Student: The target is a minor capsid protein: MVEVISKPLNLEKIVTTIKQTGIPCFDMSIGRDEVYENKTFFIYIDDGELMPSLHANQYHKRFTLMFITRENSLFNELELIENLKLCRLIFDSSEVENGQLVNTEEKAIVRTYYFHQLIKIER

The starting binder is a nanobody: QVQLQESGGGLVQAGGSLRLSCAASGRSFRYLEFGWYRQAPGKEREFVATIDNGDDTNYADSVKGRFTISRDNAKNTVYLQMNSLKPEDTAVYYCAAKIGVGNIITYLGTNFQYWGQGTQVTVSS

Structure prediction before any mutation:
């Protein structure tokens, strides 16, 4: 019999933490109006895959944060990464890609930050 | 990180059919956009088909009407149904993926973030 003994993520705390950057934060249900009204915003994906870890009683669950800017905006990424660690999100890696706002020639940058949550079990 | 594994390649006579499969792991499948690309010996890798996370599809002119891309979110698998195969379809076929923001941002260039190792399709005359 297997029981999860780690606490679940507090999405409200995570979103509040992200908003401390001063940048709006949405989930994947973001609408067209929000995209056009905000030149810079975050999107998060909480519905991530469960992955094995090096420890027999632990698993990793993916959390993904995307920073999208059409105005070359920046934020203090190391500060955010450290603050999300307090929300039990462990940073794995990031990447960047250039793009355009859909159906336009307006340029955008997408920075993707990959995190995981530790899921601890007891057998 | 996304891992992709193609299968279903092989030898087939002209006019025949094959279905390629691409199993995806490591990331939530339903947020991924997928593509199939192919590369014949001595040629550049070329676009075959794409499917976004809203099931909208796009095809190269050379395969329209013969190939169909589809996805099964329950099985974390993308398919390429290839009908009416021709010798010029002979190539290594690659599955590719990226995180889907296709309803918000169109990525510049053709770079997908994740690629499989490929599966050989050989069409004999």
């Amino acid at each position: 019999m297997v029981e999860v003994i780690s606490k679940p993520l507090n999405l409200e705390k995570i979103v509040t933490t992200i908003k401390q950057t001063g940048i709006p934060c949405f989930d994947m249900s973001i609408g067209r109006d929000e995209v056009y009204e905000n030149k810079t915003f975050f999107i998060y994906i909480d519905d991530g895959e469960l992955m094995p870890s090096l420890h027999a009683n632990q698993y990793h669950k993916r959390f993904t944060l995307m920073f999208i800017t059409r105005e070359n905006s920046l934020f203090n990424e190391l500060e955010l990464i450290e603050n999300l660690k307090l929300c039990r999100l462990i940073f794995d890696s990031s990447e960047v890609e250039n793009g355009q706002l859909v159906n336009t020639e307006e340029k955008a940058i997408v920075r993707t930050y990959y995190f995981h949550q530790l899921i601890k079990i007891e057998r | 990180q996304v891992q992709l594994q193609e299968s279903g390649g092989g030898l087939v006579q002209a006019g025949g059919s094959l279905r390629l499969s691409c199993a995806a792991s490591g990331r939530s499948f339903r947020y991924l956009e997928f593509g199939w690309y192919r590369q014949a010996p001595g040629k550049e890798r070329e676009f075959v088909a794409t499917i976004d996370n809203g099931d909208d599809t796009n095809y190269a002119d050379s395969v329209k009407g013969r190939f169909t891309i589809s996805r099964d979110n329950a099985k974390n698998t993308v398919y390429l149904q290839m009908n009416s195969l021709k010798p010029e379809d002979t190539a290594v076929y690659y599955c590719a993926a990226k995180i889907g923001v296709g309803n918000i941002i169109t990525y510049l260039g053709t770079n997908f973030q994740y690629w499989g190792q490929g599966t050989q399709v050989t069409v004999s005359s």

Where do they meet?

Tutor: Mostly on the target's strands, where hydrophobic Ile45, Met66, Ile68 and Val110 lie alongside acidic Asp47, Glu49, Glu95 and Glu97. The binder's CDR1 loop meets Asp47 and Glu49, while CDR3 covers much of the hydrophobic surface and pairs with the target's backbone at Asn98, Gln100 and Val102. Numbering is sequential along each chain, with no antibody scheme. Every structure and outcome here is computed, with nothing measured in a lab.

Student: Is mutating the binder's Ser28 to Asp and Tyr114 to Phe worthwhile?

Tutor: Not for binding; no change is expected. Asp28 keeps a backbone hydrogen bond to target Glu49 but loses serine's bond to target Asp47. Binder position 114 has little contact either way.

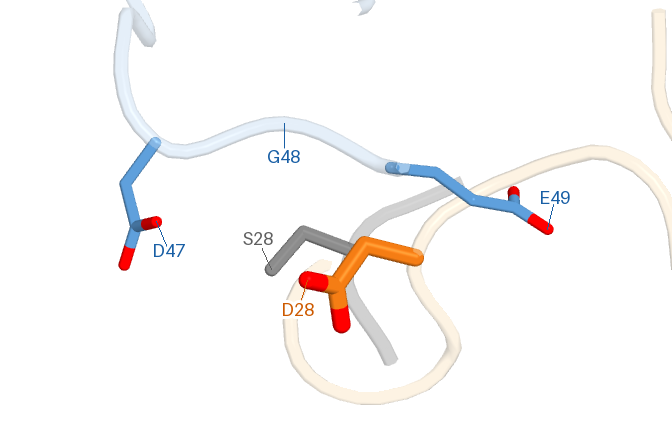
Ser28 to Asp near target Asp47 and Glu49, with the old side chain gray, the new one orange and target residues blue. Dashes in these pictures mark polar contacts in a single prediction; a bond that most other predictions lack is treated as absent in the text.

Student: Does Gly100 to Pro with Asn103 to Asp improve binding?

Tutor: No, a regression is predicted. The original residues only graze target Met28 and Val102, and the variant cannot be placed reliably. Proline might restrict the loop's shape, but this round cannot separate the mutations.

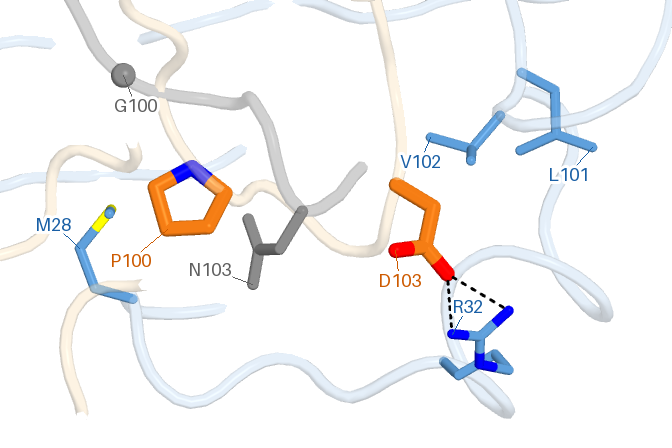
Gly100 to Pro and Asn103 to Asp, with target Met28 and Val102.

Student: What would you expect from Ile105 to Asn with Asn111 to Tyr?

Tutor: Weaker predicted binding. Ile105 rests against target Ile68, Gly99, Gln100 and Val110, whereas Asn111 hardly reaches the target. The variant's placement is uncertain, but a polar amide plausibly suits that greasy patch poorly.

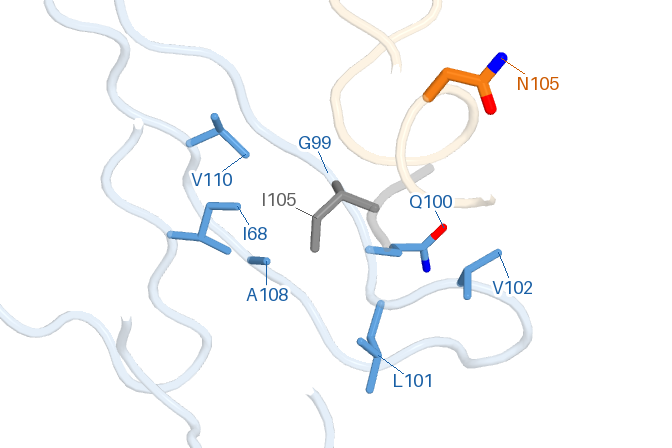
Ile105 to Asn, overlaid on the earlier pose, with target Ile68 and Val110.

Student: How do Arg27 to Tyr and Arg30 to Tyr affect how favorable binding is?

Tutor: It is essentially unaffected in the prediction. Arg30's salt bridge to target Asp47 goes, as does Arg27's backbone bond to target Glu49. Tyr27 still touches Glu49 and removes a positive charge near target Arg62, so the effects may cancel.

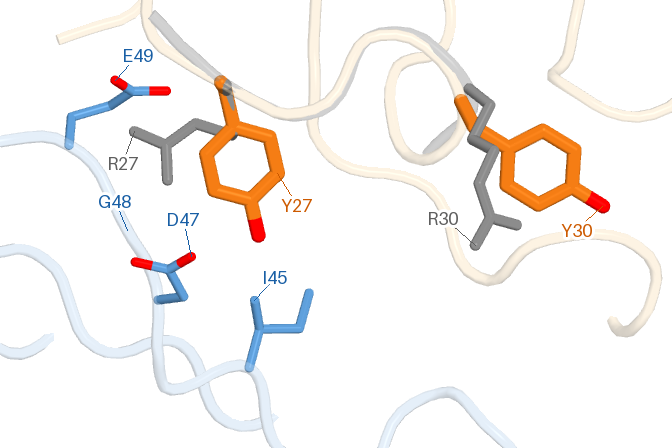
Arg27 to Tyr and Arg30 to Tyr near target Asp47 and Glu49, with the old binder overlaid on the new pose.

Student: Would Arg27 to His with Ile105 to Thr be a gain or a loss?

Tutor: A predicted loss, with no dependable structure. Since position 27 accepts tyrosine, suspicion falls on the smaller, more polar Thr105, which would cover target Ile68 and Val110 less well.

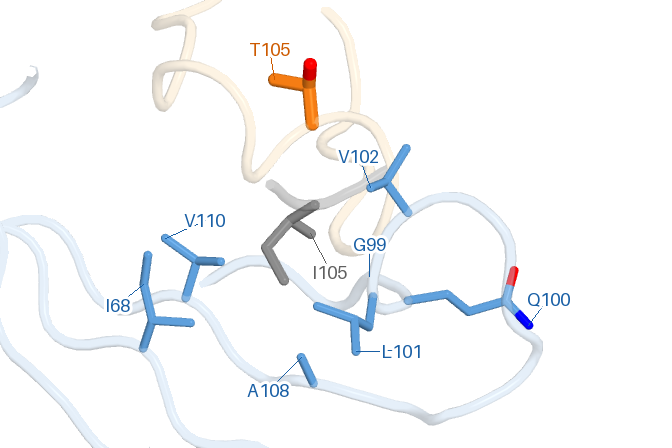
Ile105 to Thr, overlaid on the earlier pose, with target Ile68 and Val110.

Student: What is your best estimate for Ser28 to Ala with Ile104 to Leu?

Tutor: Binding weakens, by this estimate. Alanine lacks the hydroxyl that bonds to target Asp47, and leucine branches differently from the isoleucine touching target Val35. Either could matter; the new contacts are unresolved.

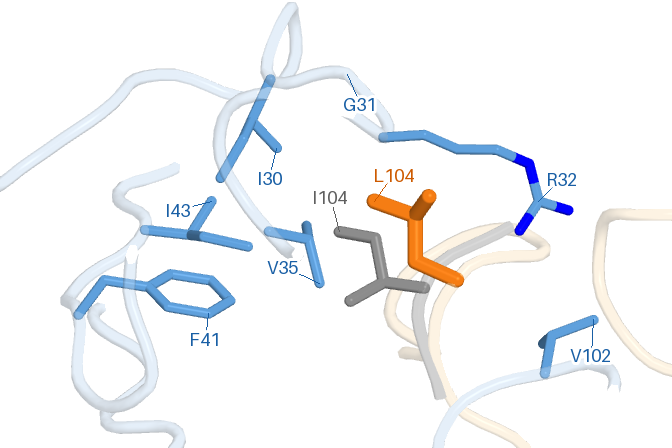
Ile104 to Leu among target Ile30, Val35 and Val102.

Student: Is Arg30 to Ser with Tyr107 to Phe worth making?

Tutor: Not for binding, which is predicted to stay level. Phe107 lies against target Glu97 and Val110 just as tyrosine does. The tyrosine hydroxyl looks dispensable, as again does Arg30's salt bridge. The starting sequence remains the working design.

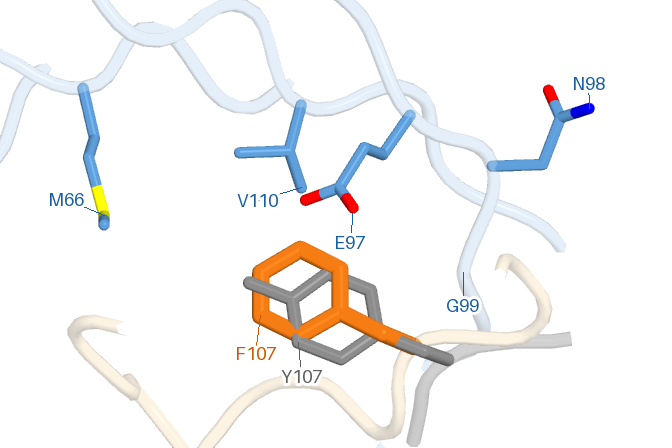
Tyr107 to Phe beside target Glu97 and Val110.

Student: Is Val101 to Leu with Gln113 to Arg an improvement?

Tutor: Yes, a large predicted improvement, and this becomes the working design. The longer Leu101 keeps valine's contact with target Met66 and also reaches Val110. Where glutamine hydrogen-bonds to target Glu95, Arg113 forms a salt bridge, while also bonding to target Ser93 and leaning on target Tyr114. Both mutations plausibly help, though neither is tested alone.

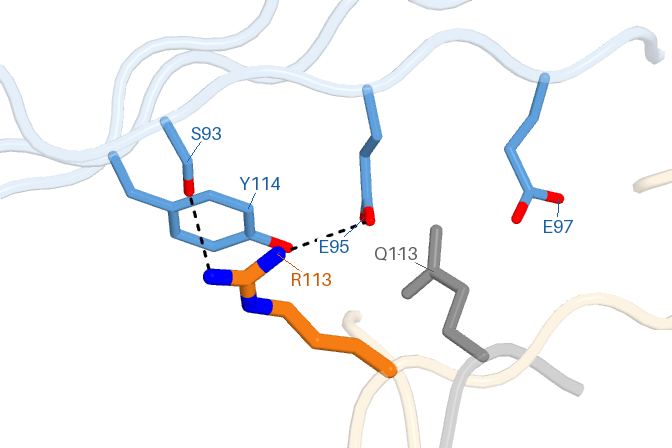
Gln113 to Arg with target Ser93, Glu95 and Tyr114.

Student: What should Gly26 to Thr with Arg113 to Val do to binding?

Tutor: Weaken it, the prediction says. Position 26 still only brushes target Glu49. Val113 touches target Glu95, but is too short and nonpolar to reproduce arginine's salt bridge and hydrogen bond, a likely reason for the drop.

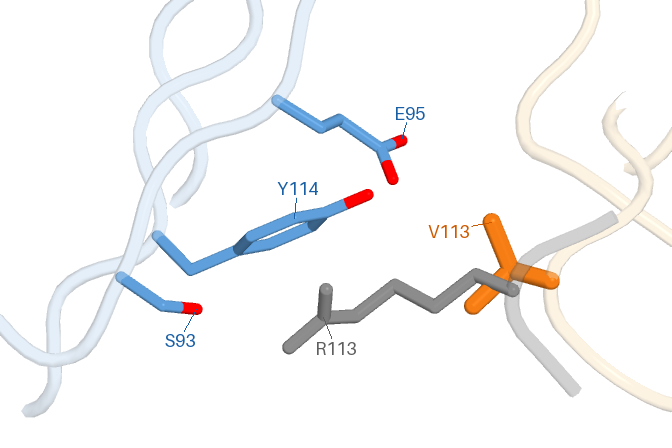
Arg113 to Val with target Ser93, Glu95 and Tyr114.

Student: How does the favorability of binding respond to Tyr107 to Trp with Arg113 to Val?

Tutor: It is computed to fall sharply, leaving no trustworthy pose. Valine again cannot supply the salt bridge, and the steeper fall suggests that tryptophan's bulk also fits poorly by target Glu97 and Val110.

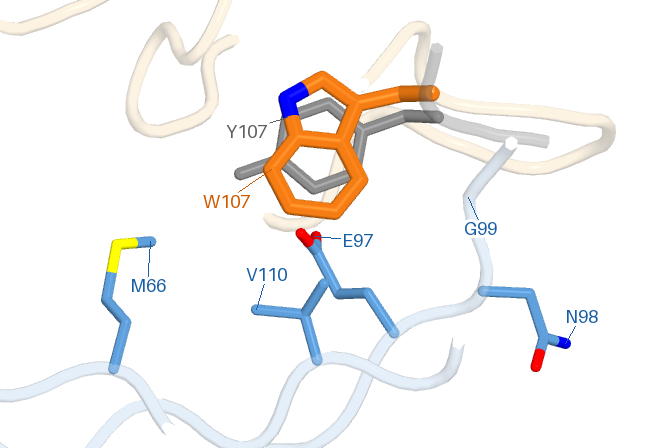
Tyr107 to Trp near target Met66, Glu97 and Val110.

Student: Gly26 to Asn with Thr106 to Met: gain or loss?

Tutor: A large predicted loss. Gly26 scarcely meets the target, and Thr106 bonds to target Gln100 through backbone atoms that methionine also has. With the variant's position uncertain, the contacts don't explain this.

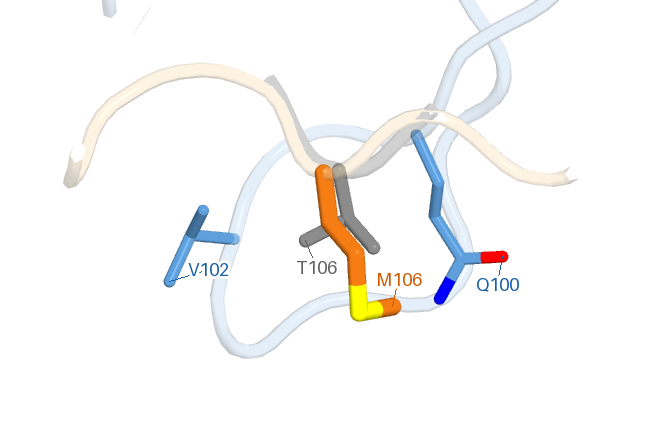
Thr106 to Met beside target Gln100 and Val102.

Student: Does Asn103 to Asp with Thr106 to Lys strengthen, weaken or preserve binding?

Tutor: Preserves it, by this estimate. Lys106 retains the backbone bond to target Gln100, and Asp103 stays peripheral. That tolerance hints that Pro100 and Asn26 are behind the losses in their rounds, though it doesn't clear methionine at 106.

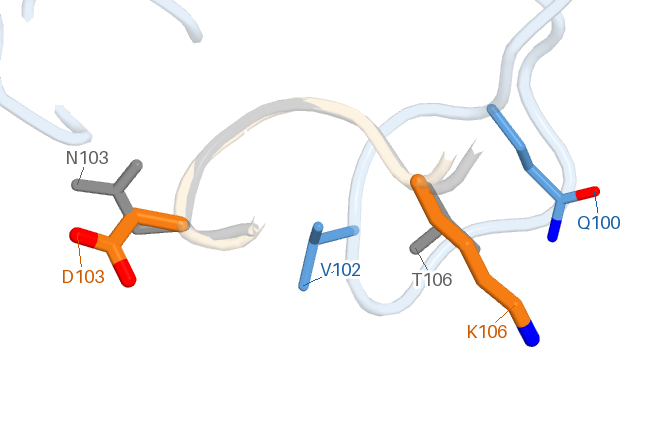
Asn103 to Asp and Thr106 to Lys, with target Gln100 and Val102.

Student: Would Ile99 to Phe with Asn111 to Phe be worth it?

Tutor: Probably not; binding is predicted to fall steeply. Phe99 keeps isoleucine's contacts with target Ile45, Thr64 and Met66 and adds target Tyr114, while position 111 stays marginal. Yet binder Ser28, Ile104 and Leu108 each lose a contact, so the added bulk may shift the fit.

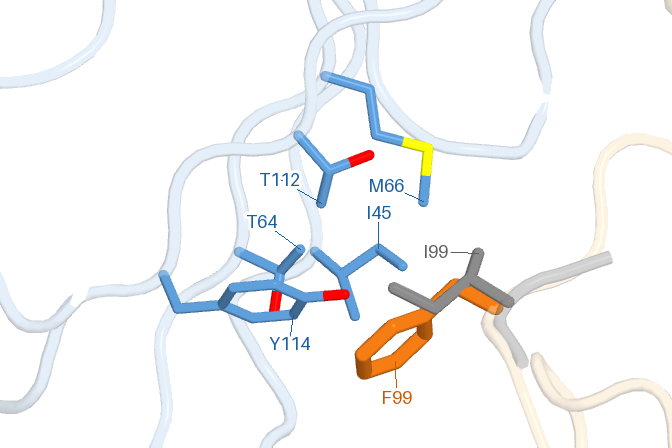
Ile99 to Phe among target Ile45, Thr64, Met66 and Tyr114.

Student: Does Glu33 to Met with Asp56 to Ser improve on the working design?

Tutor: Yes, an improvement is predicted, and both mutations carry forward. Neither position, in CDR1 and CDR2 respectively, has a lasting target contact before or after. Elsewhere, binder Leu101 gains target Ile68, while Arg113 loses its bond to target Ser93 and Leu108 loses target Lys107. The contacts offer no clear explanation; shedding two negative charges may ease the approach to an acidic site.

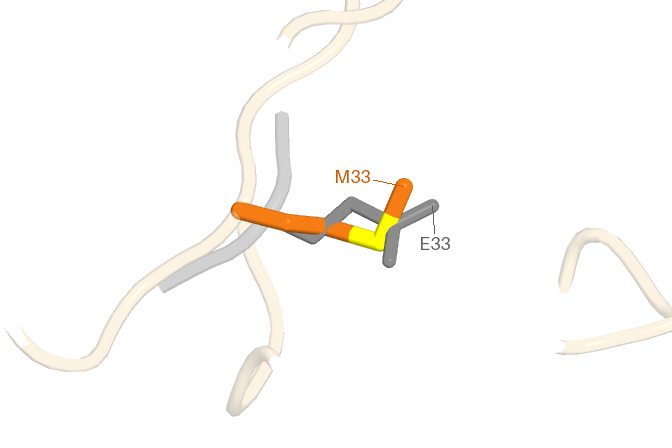
Glu33 to Met, with no target residue near enough to draw.

Student: What do you expect of Asn103 to Leu with Leu108 to Phe?

Tutor: Much weaker predicted binding. Leu103 gains contacts with target Arg32 and Val35 and a backbone bond to Val102. But Phe108 loses leucine's whole hold on target Asn98, Gly99 and Gln100, backbone bond included, which seems to outweigh those gains.

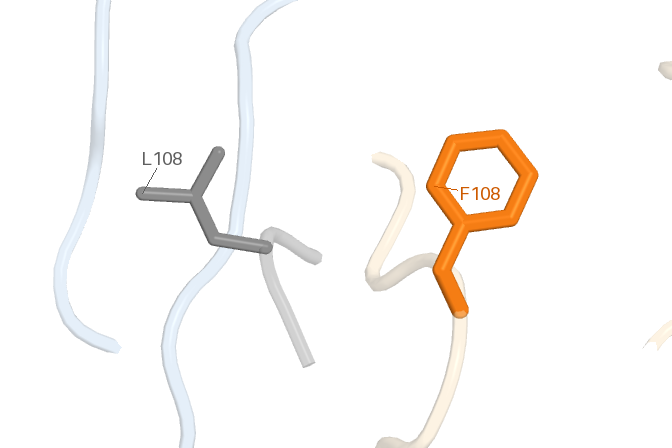
Leu108 to Phe, with the old binder overlaid on the new pose and no target residue near enough to draw.

Student: Is binding more or less favorable with Ile104 to Thr and Leu108 to Ile?

Tutor: Less favorable, as modelled. Both backbone bonds survive, and Ile108 keeps leucine's contacts. Thr104 trades target Ile30 for Arg32, and binder Leu101 and Ile105 both lose target Ile68. Poorer hydrophobic coverage may be responsible, through either mutation.

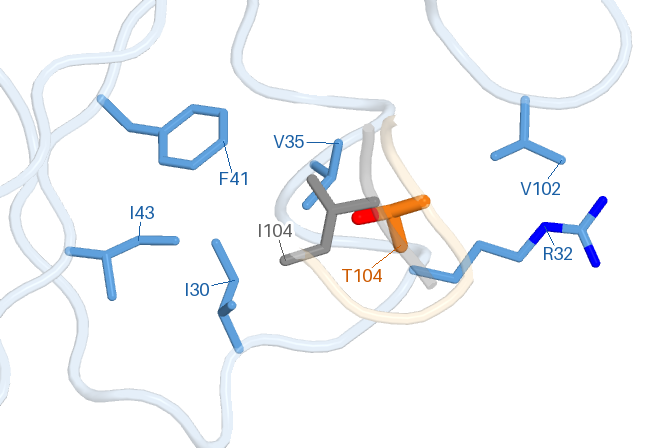
Ile104 to Thr among target Ile30, Arg32 and Val35.

Student: Would Ser28 to His with Tyr107 to Asn be a gain or a loss?

Tutor: A large loss is predicted. His28 bonds to the backbone of target Asp47, and Asn107 swaps tyrosine's contact with target Glu97 for a bond to Gln100. However, neighboring Leu108 comes away from target Asn98 and Gly99, suggesting that the ring at 107 helps position this stretch.

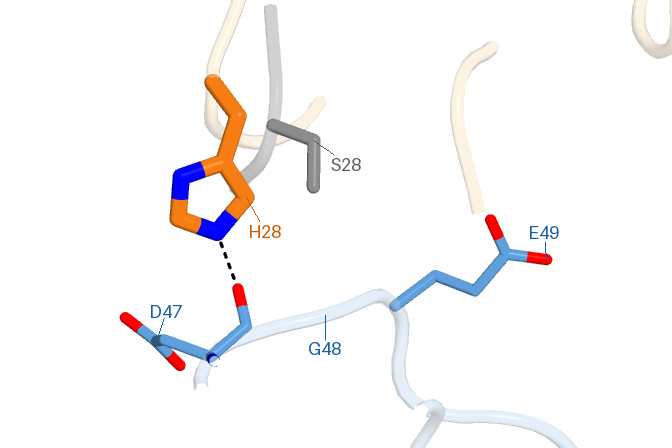
Ser28 to His beside target Asp47, Gly48 and Glu49.

Student: Which design is best overall?

Tutor: The one combining Glu33 to Met, Asp56 to Ser, Val101 to Leu and Gln113 to Arg. It is predicted to bind far better than the start, with moderate confidence in its interface.

Its sequence is: QVQLQESGGGLVQAGGSLRLSCAASGRSFRYLMFGWYRQAPGKEREFVATIDNGDSTNYADSVKGRFTISRDNAKNTVYLQMNSLKPEDTAVYYCAAKIGLGNIITYLGTNFRYWGQGTQVTVSS

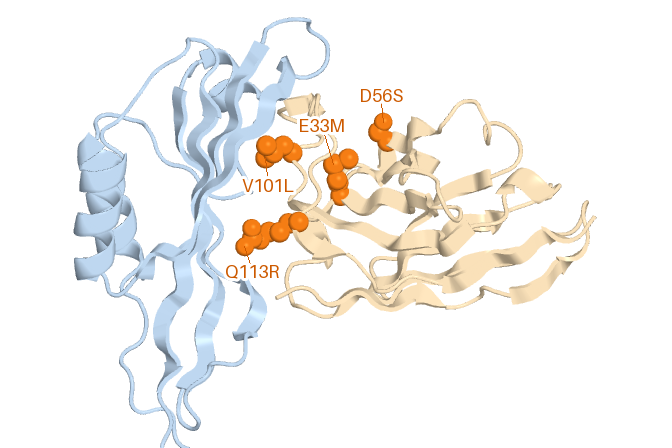
The final complex, with the target pale blue, the binder pale orange and the mutated side chains as orange spheres.

Student: What does this target want from a binder?

Tutor: The predictions favor a CDR3 that lays aliphatic side chains over the target's hydrophobic surface: binder Ile99 on Ile45 and Met66, Leu101 on Met66, Ile68 and Val110, Ile104 on Ile30 and Val35, and Ile105 on Ile68 and Val110. Binder positions 104, 106 and 108 should keep their backbone pairing with target Val102, Gln100 and Asn98, with tyrosine or phenylalanine at 107 and leucine at 108. Arginine at 113 suits target Glu95, and neutral residues at 33 and 56 are favored as a pair. Binder positions 27 and 30 look more forgiving.

The predictions discourage polar replacements at binder positions 104 and 105, phenylalanine at 99 or 108, tryptophan or asparagine at 107, valine at 113, and replacing Gly26 or Gly100. Each warning rests on paired mutations, so blame is inferred. Above all, they favor keeping CDR3's packing and backbone pairing intact over adding contacts at their expense.